# Designing a minibinder for a NifU N-terminal domain protein

Our target is a NIF system FeS cluster assembly NifU N-terminal domain-containing protein from Pseudomonadota.

Target sequence: MNQRDAFYDNTHVMKDSRMSDGFTVEQTSKSNGMWLKLFSRLDPEGRTEVHYHVHGCPHLIAITSMAIRDTQKKSIQELETLDIKKYAKIIDLPKNKKRPSFFVGRCFKRMYKAFQEGLILWNFQLQIMRSKDLKQIF

Starting binder: DEERVRVYFPISPALAPLLYSLLSSLSGRFGRFFEKNKLTFYMDPDGEAYLVITMVDDDDDDDDDAFRDFFRALAEAAEQQ

The two are predicted to dock like this:
């Protein structure tokens, strides 16, 4: 996939601008005009589903589009090894324009951690709900 | 000029006061975590509630264990409720 094909691929662009039954990672750099939101959840089988909104240069958009395709239907552990530099190489990102690649890399790394944190937070809420139900029954 | 990362975790609105209390109880134990991460609660216009974690420090990997340890401590504190 070249830069033009990646730039125009909107398969995983989030159609609803609202938060859903997953978590959202929002990353901004106002000075560089970059904005990225990842809308992330796990399906019932524990596999990842990720959608996005992005604003910035065509390189940022293309890198994001390629990276997002490789985050679908994965285990959380599989996301740890996602290599954003691979996509920058595919689109021949100039060596003096590395910021879009680094920006995307940090955002996807934060998403990986958020998947793990979200499981803990969700289990926390379930534990509290179970405790209340047990007390009410007995 | 600074980069900002926010994570929005949906939470039950009914559990938000308890979660706030637990976070407050951990604040002394995880002071360095709270120096680099701002935790807030957000209620959107439709009534959906979120725990929001805002990172202003983008240093690589320095806080990976701290995030995991904090959330594990939160889970442990919940078991004692």
């Amino acid at each position: 996939m070249n830069q033009r094909d990646a730039f125009y691929d909107n398969t995983h662009v989030m159609k609803d601008s609202r938060m859903s039954d997953g978590f959202t990672v929002e990353q901004t750099s106002k000075s560089n005009g970059m904005w990225l939101k990842l809308f992330s959840r796990l399906d019932p089988e524990g596999r990842t589903e990720v959608h996005y909104h992005v604003h910035g240069c065509p390189h940022l958009i293309a890198i994001t589009s390629m990276a997002i395709r490789d985050t679908q239907k994965k285990s959380i552990q599989e996301l740890e090894t996602l290599d954003i530099k691979k996509y920058a190489k595919i689109i021949d990102l100039p060596k003096n324009k590395k910021r879009p690649s680094f920006f995307v890399g940090r955002c996807f790394k934060r998403m990986y951690k958020a998947f793990q944190e979200g499981l803990i937070l969700w289990n926390f809420q379930l534990q509290i709900m179970r405790s209340k139900d047990l007390k009410q029954i007995f | 000029d600074e980069e900002r990362v926010r994570v929005y975790f949906p939470i039950s609105p009914a559990l938000a006061p308890l979660l706030y209390s637990l976070l407050s109880s951990l604040s002394g134990r995880f002071g360095r975590f709270f120096e680099k991460n701002k935790l807030t609660f957000y209620m959107d216009p439709d009534g959906e509630a979120y725990l929001v974690i805002t990172m202003v420090d983008d240093d690589d990997d320095d806080d990976d264990d701290a995030f995991r340890d904090f959330f594990r401590a939160l889970a442990e504190a919940a078991e004692q409720q």

Every structure and outcome here is a computed prediction, untested by experiment.

## The second helix and its neighbors

We begin with L18A and D64W. The binder's L18 rests against the target's I128, and its D64 forms a salt bridge with the target's K113. Given these mutations, the model would expect diminished binding, so we keep the starting design. A18 loses its hold, while W64 lies across the target's K113, A114 and E117. The cost could come from the shortened side chain or the bulky new ring.

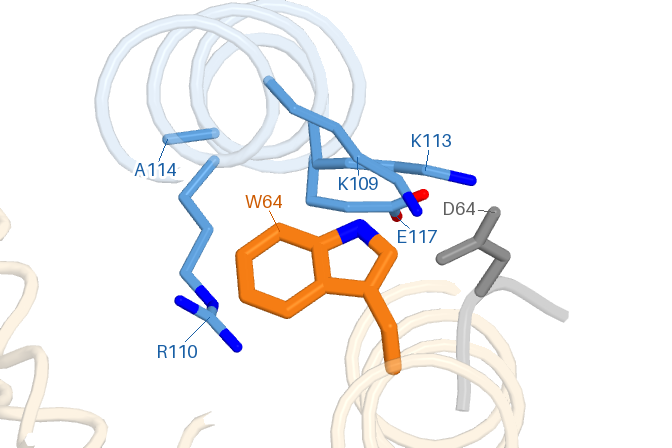
D64W near target K109, R110, K113, A114 and E117, with the old side chain gray, the new one orange and the target blue. The close-ups each come from a single predicted structure, whose polar contacts are dashed; the text counts only contacts that most of the models share.

Now take R6M and D64E. R6 pairs through its backbone with the target's E26, and D64 again starts with its bridge to K113. For this variant, predicted affinity stays level, and we keep neither change. M6 preserves the pairing, while E64 touches K113 without a salt bridge, suggesting that bridge is dispensable.

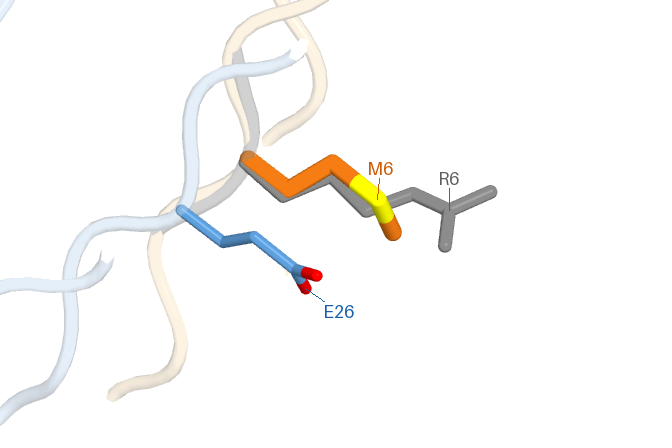
R6M beside target E26.

Next come E3V, L19F and M55R. E3 makes a hydrogen bond to the target's Q27 and a salt bridge to its R106, while L19 and M55 touch the target's F124 and R110, respectively. Our model suggests that the trio enhances recognition, making this the best design so far. V3 nestles against Q27 and R106, R55 makes no lasting contact, and F19 spreads over the target's L121, F124 and Q125. The ring plausibly fills that largely nonpolar patch better, though we cannot apportion the credit.

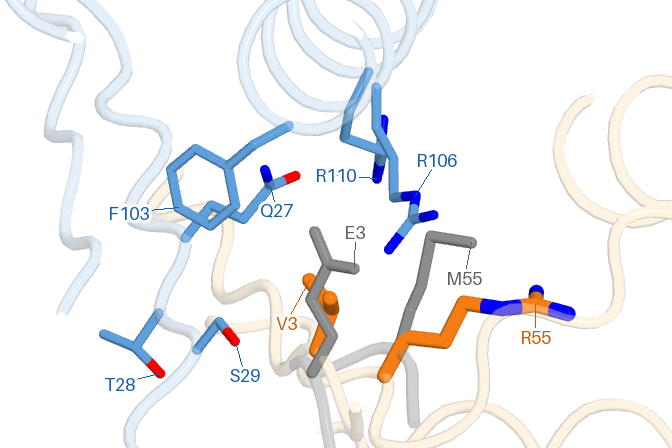
E3V and M55R, with target Q27, R106 and R110 among the residues drawn.

What about E79R, where the glutamate only grazes the target's Q127? The model expects unaltered binding, so E79 stays. Arginine grazes Q127 too, and this position is probably too peripheral for its charge to matter.

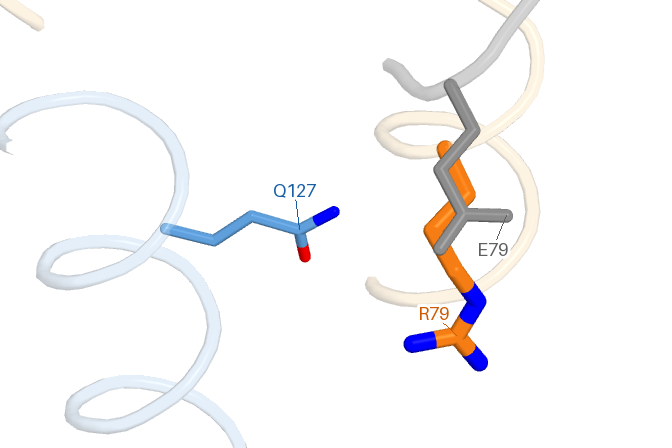
E79R near target Q127.

## Around the target's R110 and E117

Consider V7T with F67Q. V7 sits against the target's V25 and R110, and F67 against its E117. Predicted affinity rises, and we carry both forward. T7 makes only glancing contacts, but Q67 hydrogen-bonds to both R110 and E117. An amide can donate and accept hydrogen bonds, so it may suit these opposite charges better than a ring does, although neither mutation is tested alone.

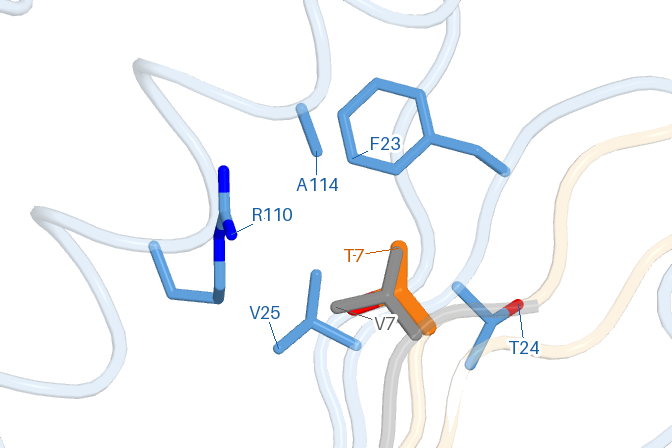
V7T among target F23, T24, V25, R110 and A114.

Then we have R68L, replacing an arginine with no persistent target contact. Our model suggests enhanced recognition, and this becomes the best design so far. L68 brushes the target's Q116, E117 and I120, and the binder's F71 gains contact with the target's L121. Leucine may help seat the helix, but such light contacts explain the gain only partly.

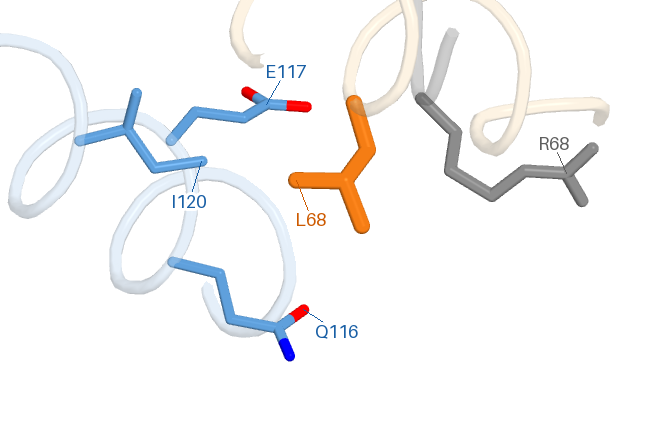
R68L near target Q116, E117 and I120.

Along that same helix are F71P and A75E. F71 covers the target's E117, I120 and L121, and A75 meets its F124. Given this pair, the model would expect greatly diminished binding, and we drop both. P71 no longer reaches L121, and E75 touches I120 in place of F124. Proline tends to disrupt helices and glutamate brings charge to a greasy surface, so either could be responsible.

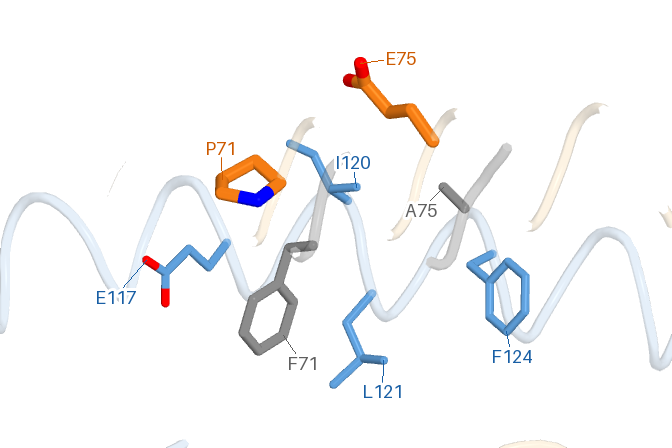
F71P and A75E facing target E117, I120, L121 and F124.

## The N-terminus and nearby side chains

Let's turn to D1A and D57E. D1's backbone hydrogen-bonds to the target's S31, and D57 just reaches its R106. Predicted affinity stays level, so neither is retained. A1 loses the hydrogen bond and E57 gains a salt bridge with R106. These changes may cancel, or both may count for little.

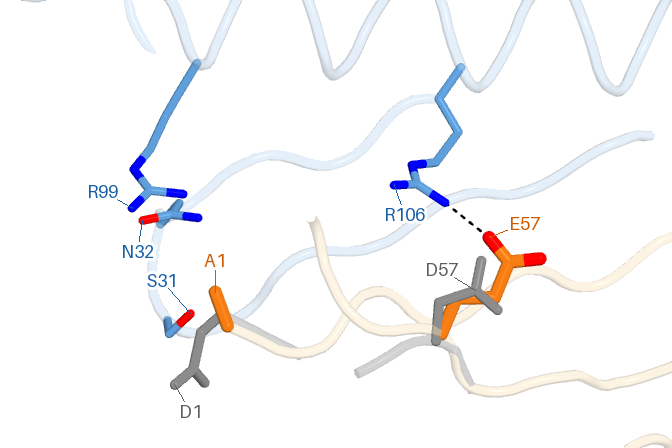
D1A and D57E with target S31, N32, R99 and R106.

Another variant combines E2L, V3I and S21A. E2 skims the target's T28 through S31, V3 contacts its Q27 and R106, and S21 has no regular partner. Our model suggests no real effect on recognition, and we leave these aside. L2 remains peripheral, I3 keeps Q27 but loses R106, and A21 stays uninvolved. Little of importance seems to change.

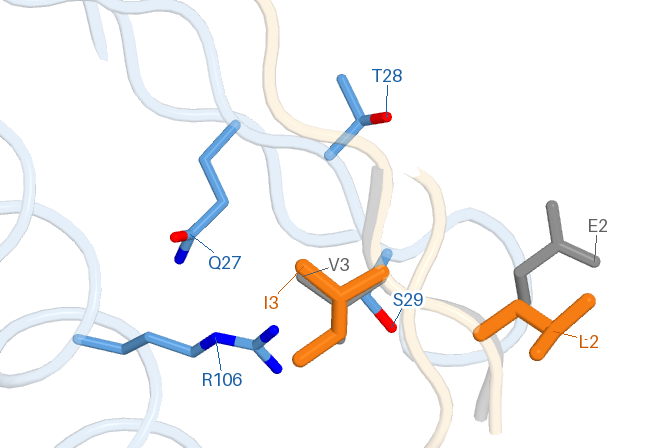
V3I and E2L near target Q27, T28, S29 and R106.

E2L also appears with D64S and A75V. E2 is only loosely engaged, D64 by now bridges to the target's R110 and touches K113, and A75 meets F124. The model would expect unaltered binding, and the best design so far stands. L2 stays marginal, V75 keeps F124, and S64 hydrogen-bonds to K113 through its backbone. Again, a salt bridge from position 64 looks optional.

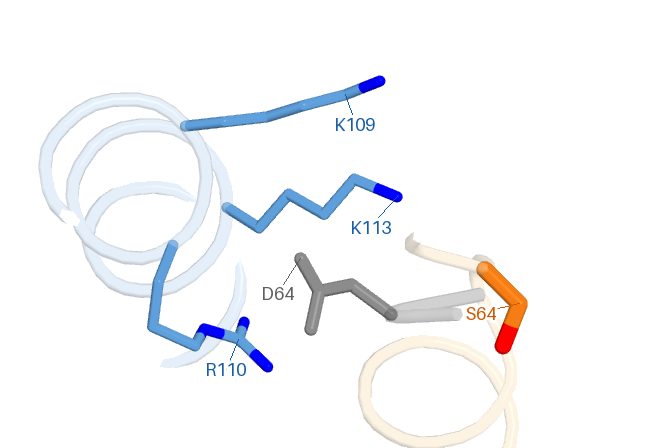
D64S beside target K109, R110 and K113.

## The paired strand and adjoining surfaces

Now consider E2R, R6D and F71M. E2 skims the target's strand, R6 has both backbone pairing and a salt bridge with its E26, and F71 covers its E117, I120 and L121. Predicted affinity falls sharply, so we discard all three. The binder's strand slips by two residues: R2 pairs with the target's T28, and D6 with its T24. M71 loses E117. Repulsion between D6 and E26 might encourage the slip, and losing the ring may add to the cost.

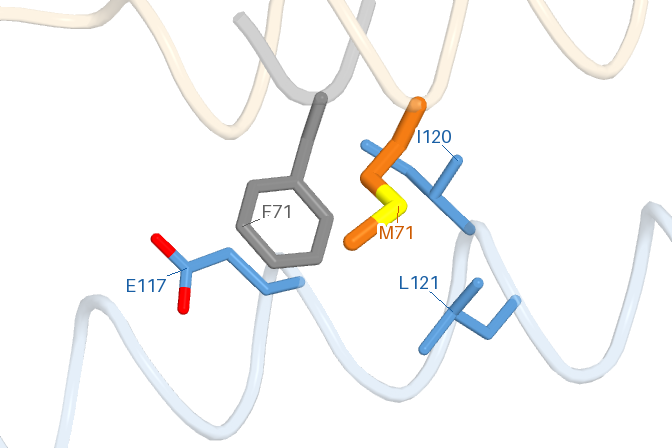
F71M against target E117, I120 and L121.

With T7D and E48I, we replace a threonine lightly touching the target's T24, V25, R110 and A114, and a glutamate with no stable contact. Our model suggests recognition is unaffected, and neither goes forward. I48 grazes the target's M19 and S20. D7 gains a salt bridge to R110 but also approaches the negative E117, which may offset it.

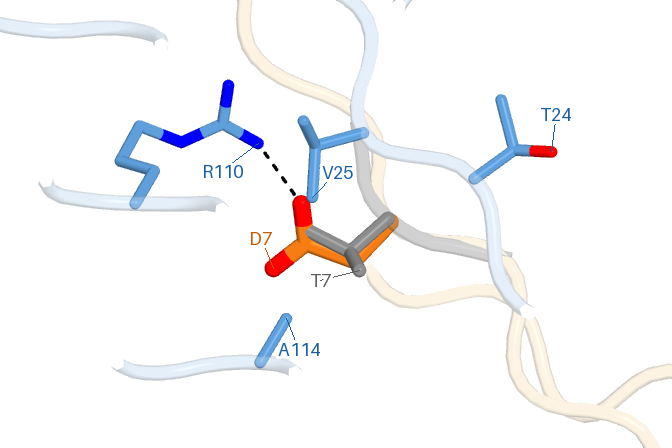
T7D among target T24, V25, R110 and A114.

E2D and E48M revisit the loosely engaged E2 and the unengaged E48. The expected binding is unaltered, so we keep both glutamates. M48 finds no partner, while D2 hydrogen-bonds to the target's S29, K30 and S31. Bonds at such an edge may simply replace bonds to water.

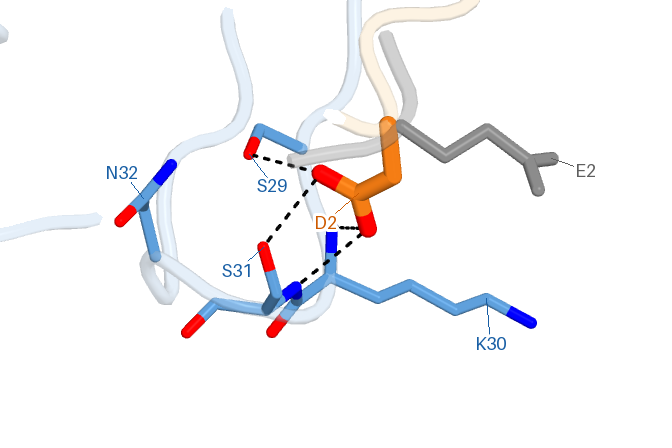
D2, from the E2D mutation, beside target S29, K30, S31 and N32.

Next are D1E and L15E. D1 bonds through its backbone to the target's S31, and L15 leans on its Q125. Predicted affinity drops steeply, and we keep neither. Both contacts survive, but the binder's I11 and L74 lose the target's L121 and F124, respectively. Since position 1 accepted alanine, the likelier cause is E15 placing charge beside a hydrophobic cluster.

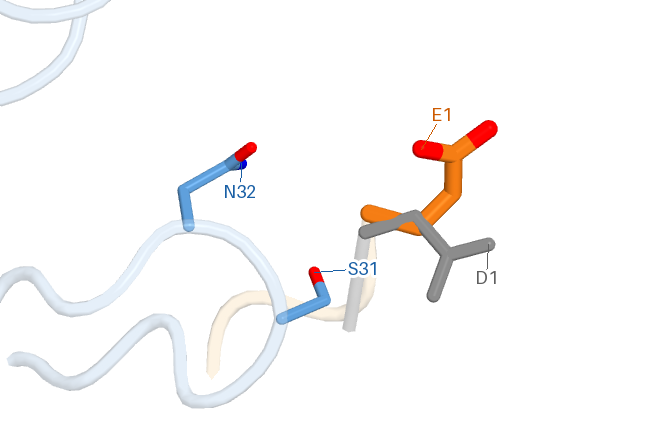
D1E near target S31 and N32.

Here is R6D alone, changing the arginine that pairs and forms a salt bridge with the target's E26. Our model suggests that it hinders recognition, so R6 stays. The backbone pairing holds, but two negative charges now sit together. Methionine was tolerated here in an earlier background, so repulsion is a better explanation than a need for arginine.

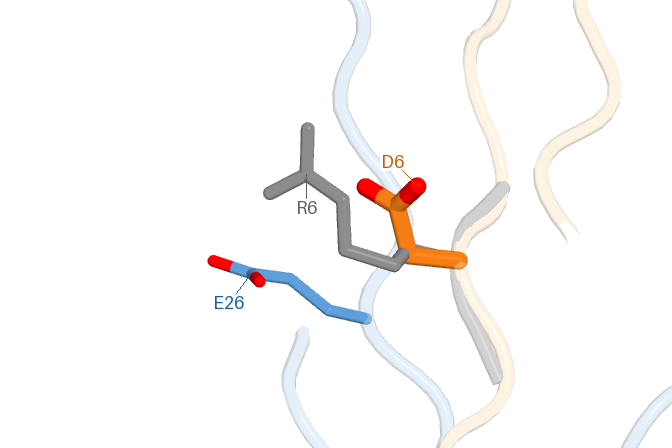
R6D beside target E26.

Take F9V, Y50L and D64E together. F9 lies against the target's A114, E117, G118 and L121, Y50 brushes its M19 and S20, and D64 engages its R110 and K113. The model would expect greatly diminished binding, and we set this variant aside. V9 leaves that site for the target's Q125 as the strand again slips by two residues. L50 keeps its light contacts, and E64 bridges to K113. Because D64E was tolerated before and Y50 is peripheral, we suspect the loss of F9 as an anchor.

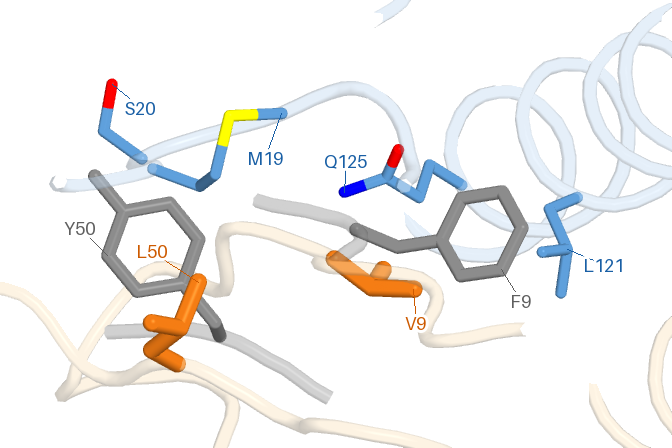
F9V and Y50L with target M19, S20, L121 and Q125, the old binder laid onto the new pose.

## The whole interface

The best design overall carries E3V, V7T, L19F, M55R, F67Q and R68L. Its predicted binding is far better than the starting design's, and the model is confident about the interface.

Final binder: DEVRVRTYFPISPALAPLFYSLLSSLSGRFGRFFEKNKLTFYMDPDGEAYLVITRVDDDDDDDDDAQLDFFRALAEAAEQQ

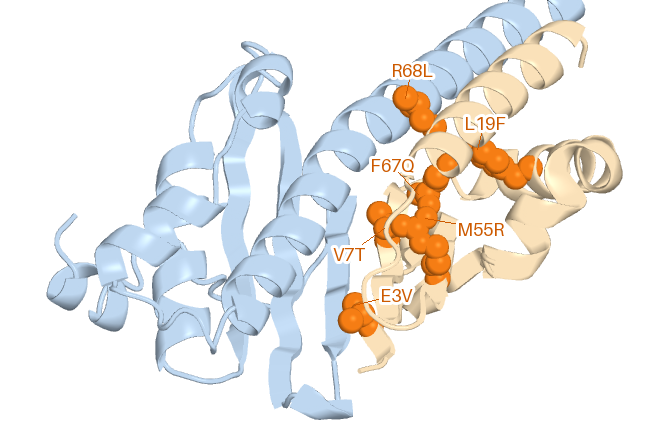
The final complex, with the target pale blue, the binder pale orange and side chains that differ from the start as orange spheres.

So what does this target want? The predictions favor a strand whose positions 4, 6 and 8 pair through their backbones with the target's T28, E26 and T24. They favor hydrophobic cover for the target's helix around I120, L121, F124 and I128, with aromatic rings at binder positions 9, 19 and 71, leucines at 15, 18 and 68, and a small nonpolar residue at 75. Most of these preferences are inferred from combined mutations, though leucine at 68 helps on its own.

Between the target's R110 and E117, a hydrogen-bonding residue such as Q67 appears to fit, while extra polar contacts at the rim bring little predicted gain. The predictions argue against negative charge opposite E26 and, less directly, against charge in the hydrophobic cluster, proline within the second helix, and shrinking the binder's F9 or F71.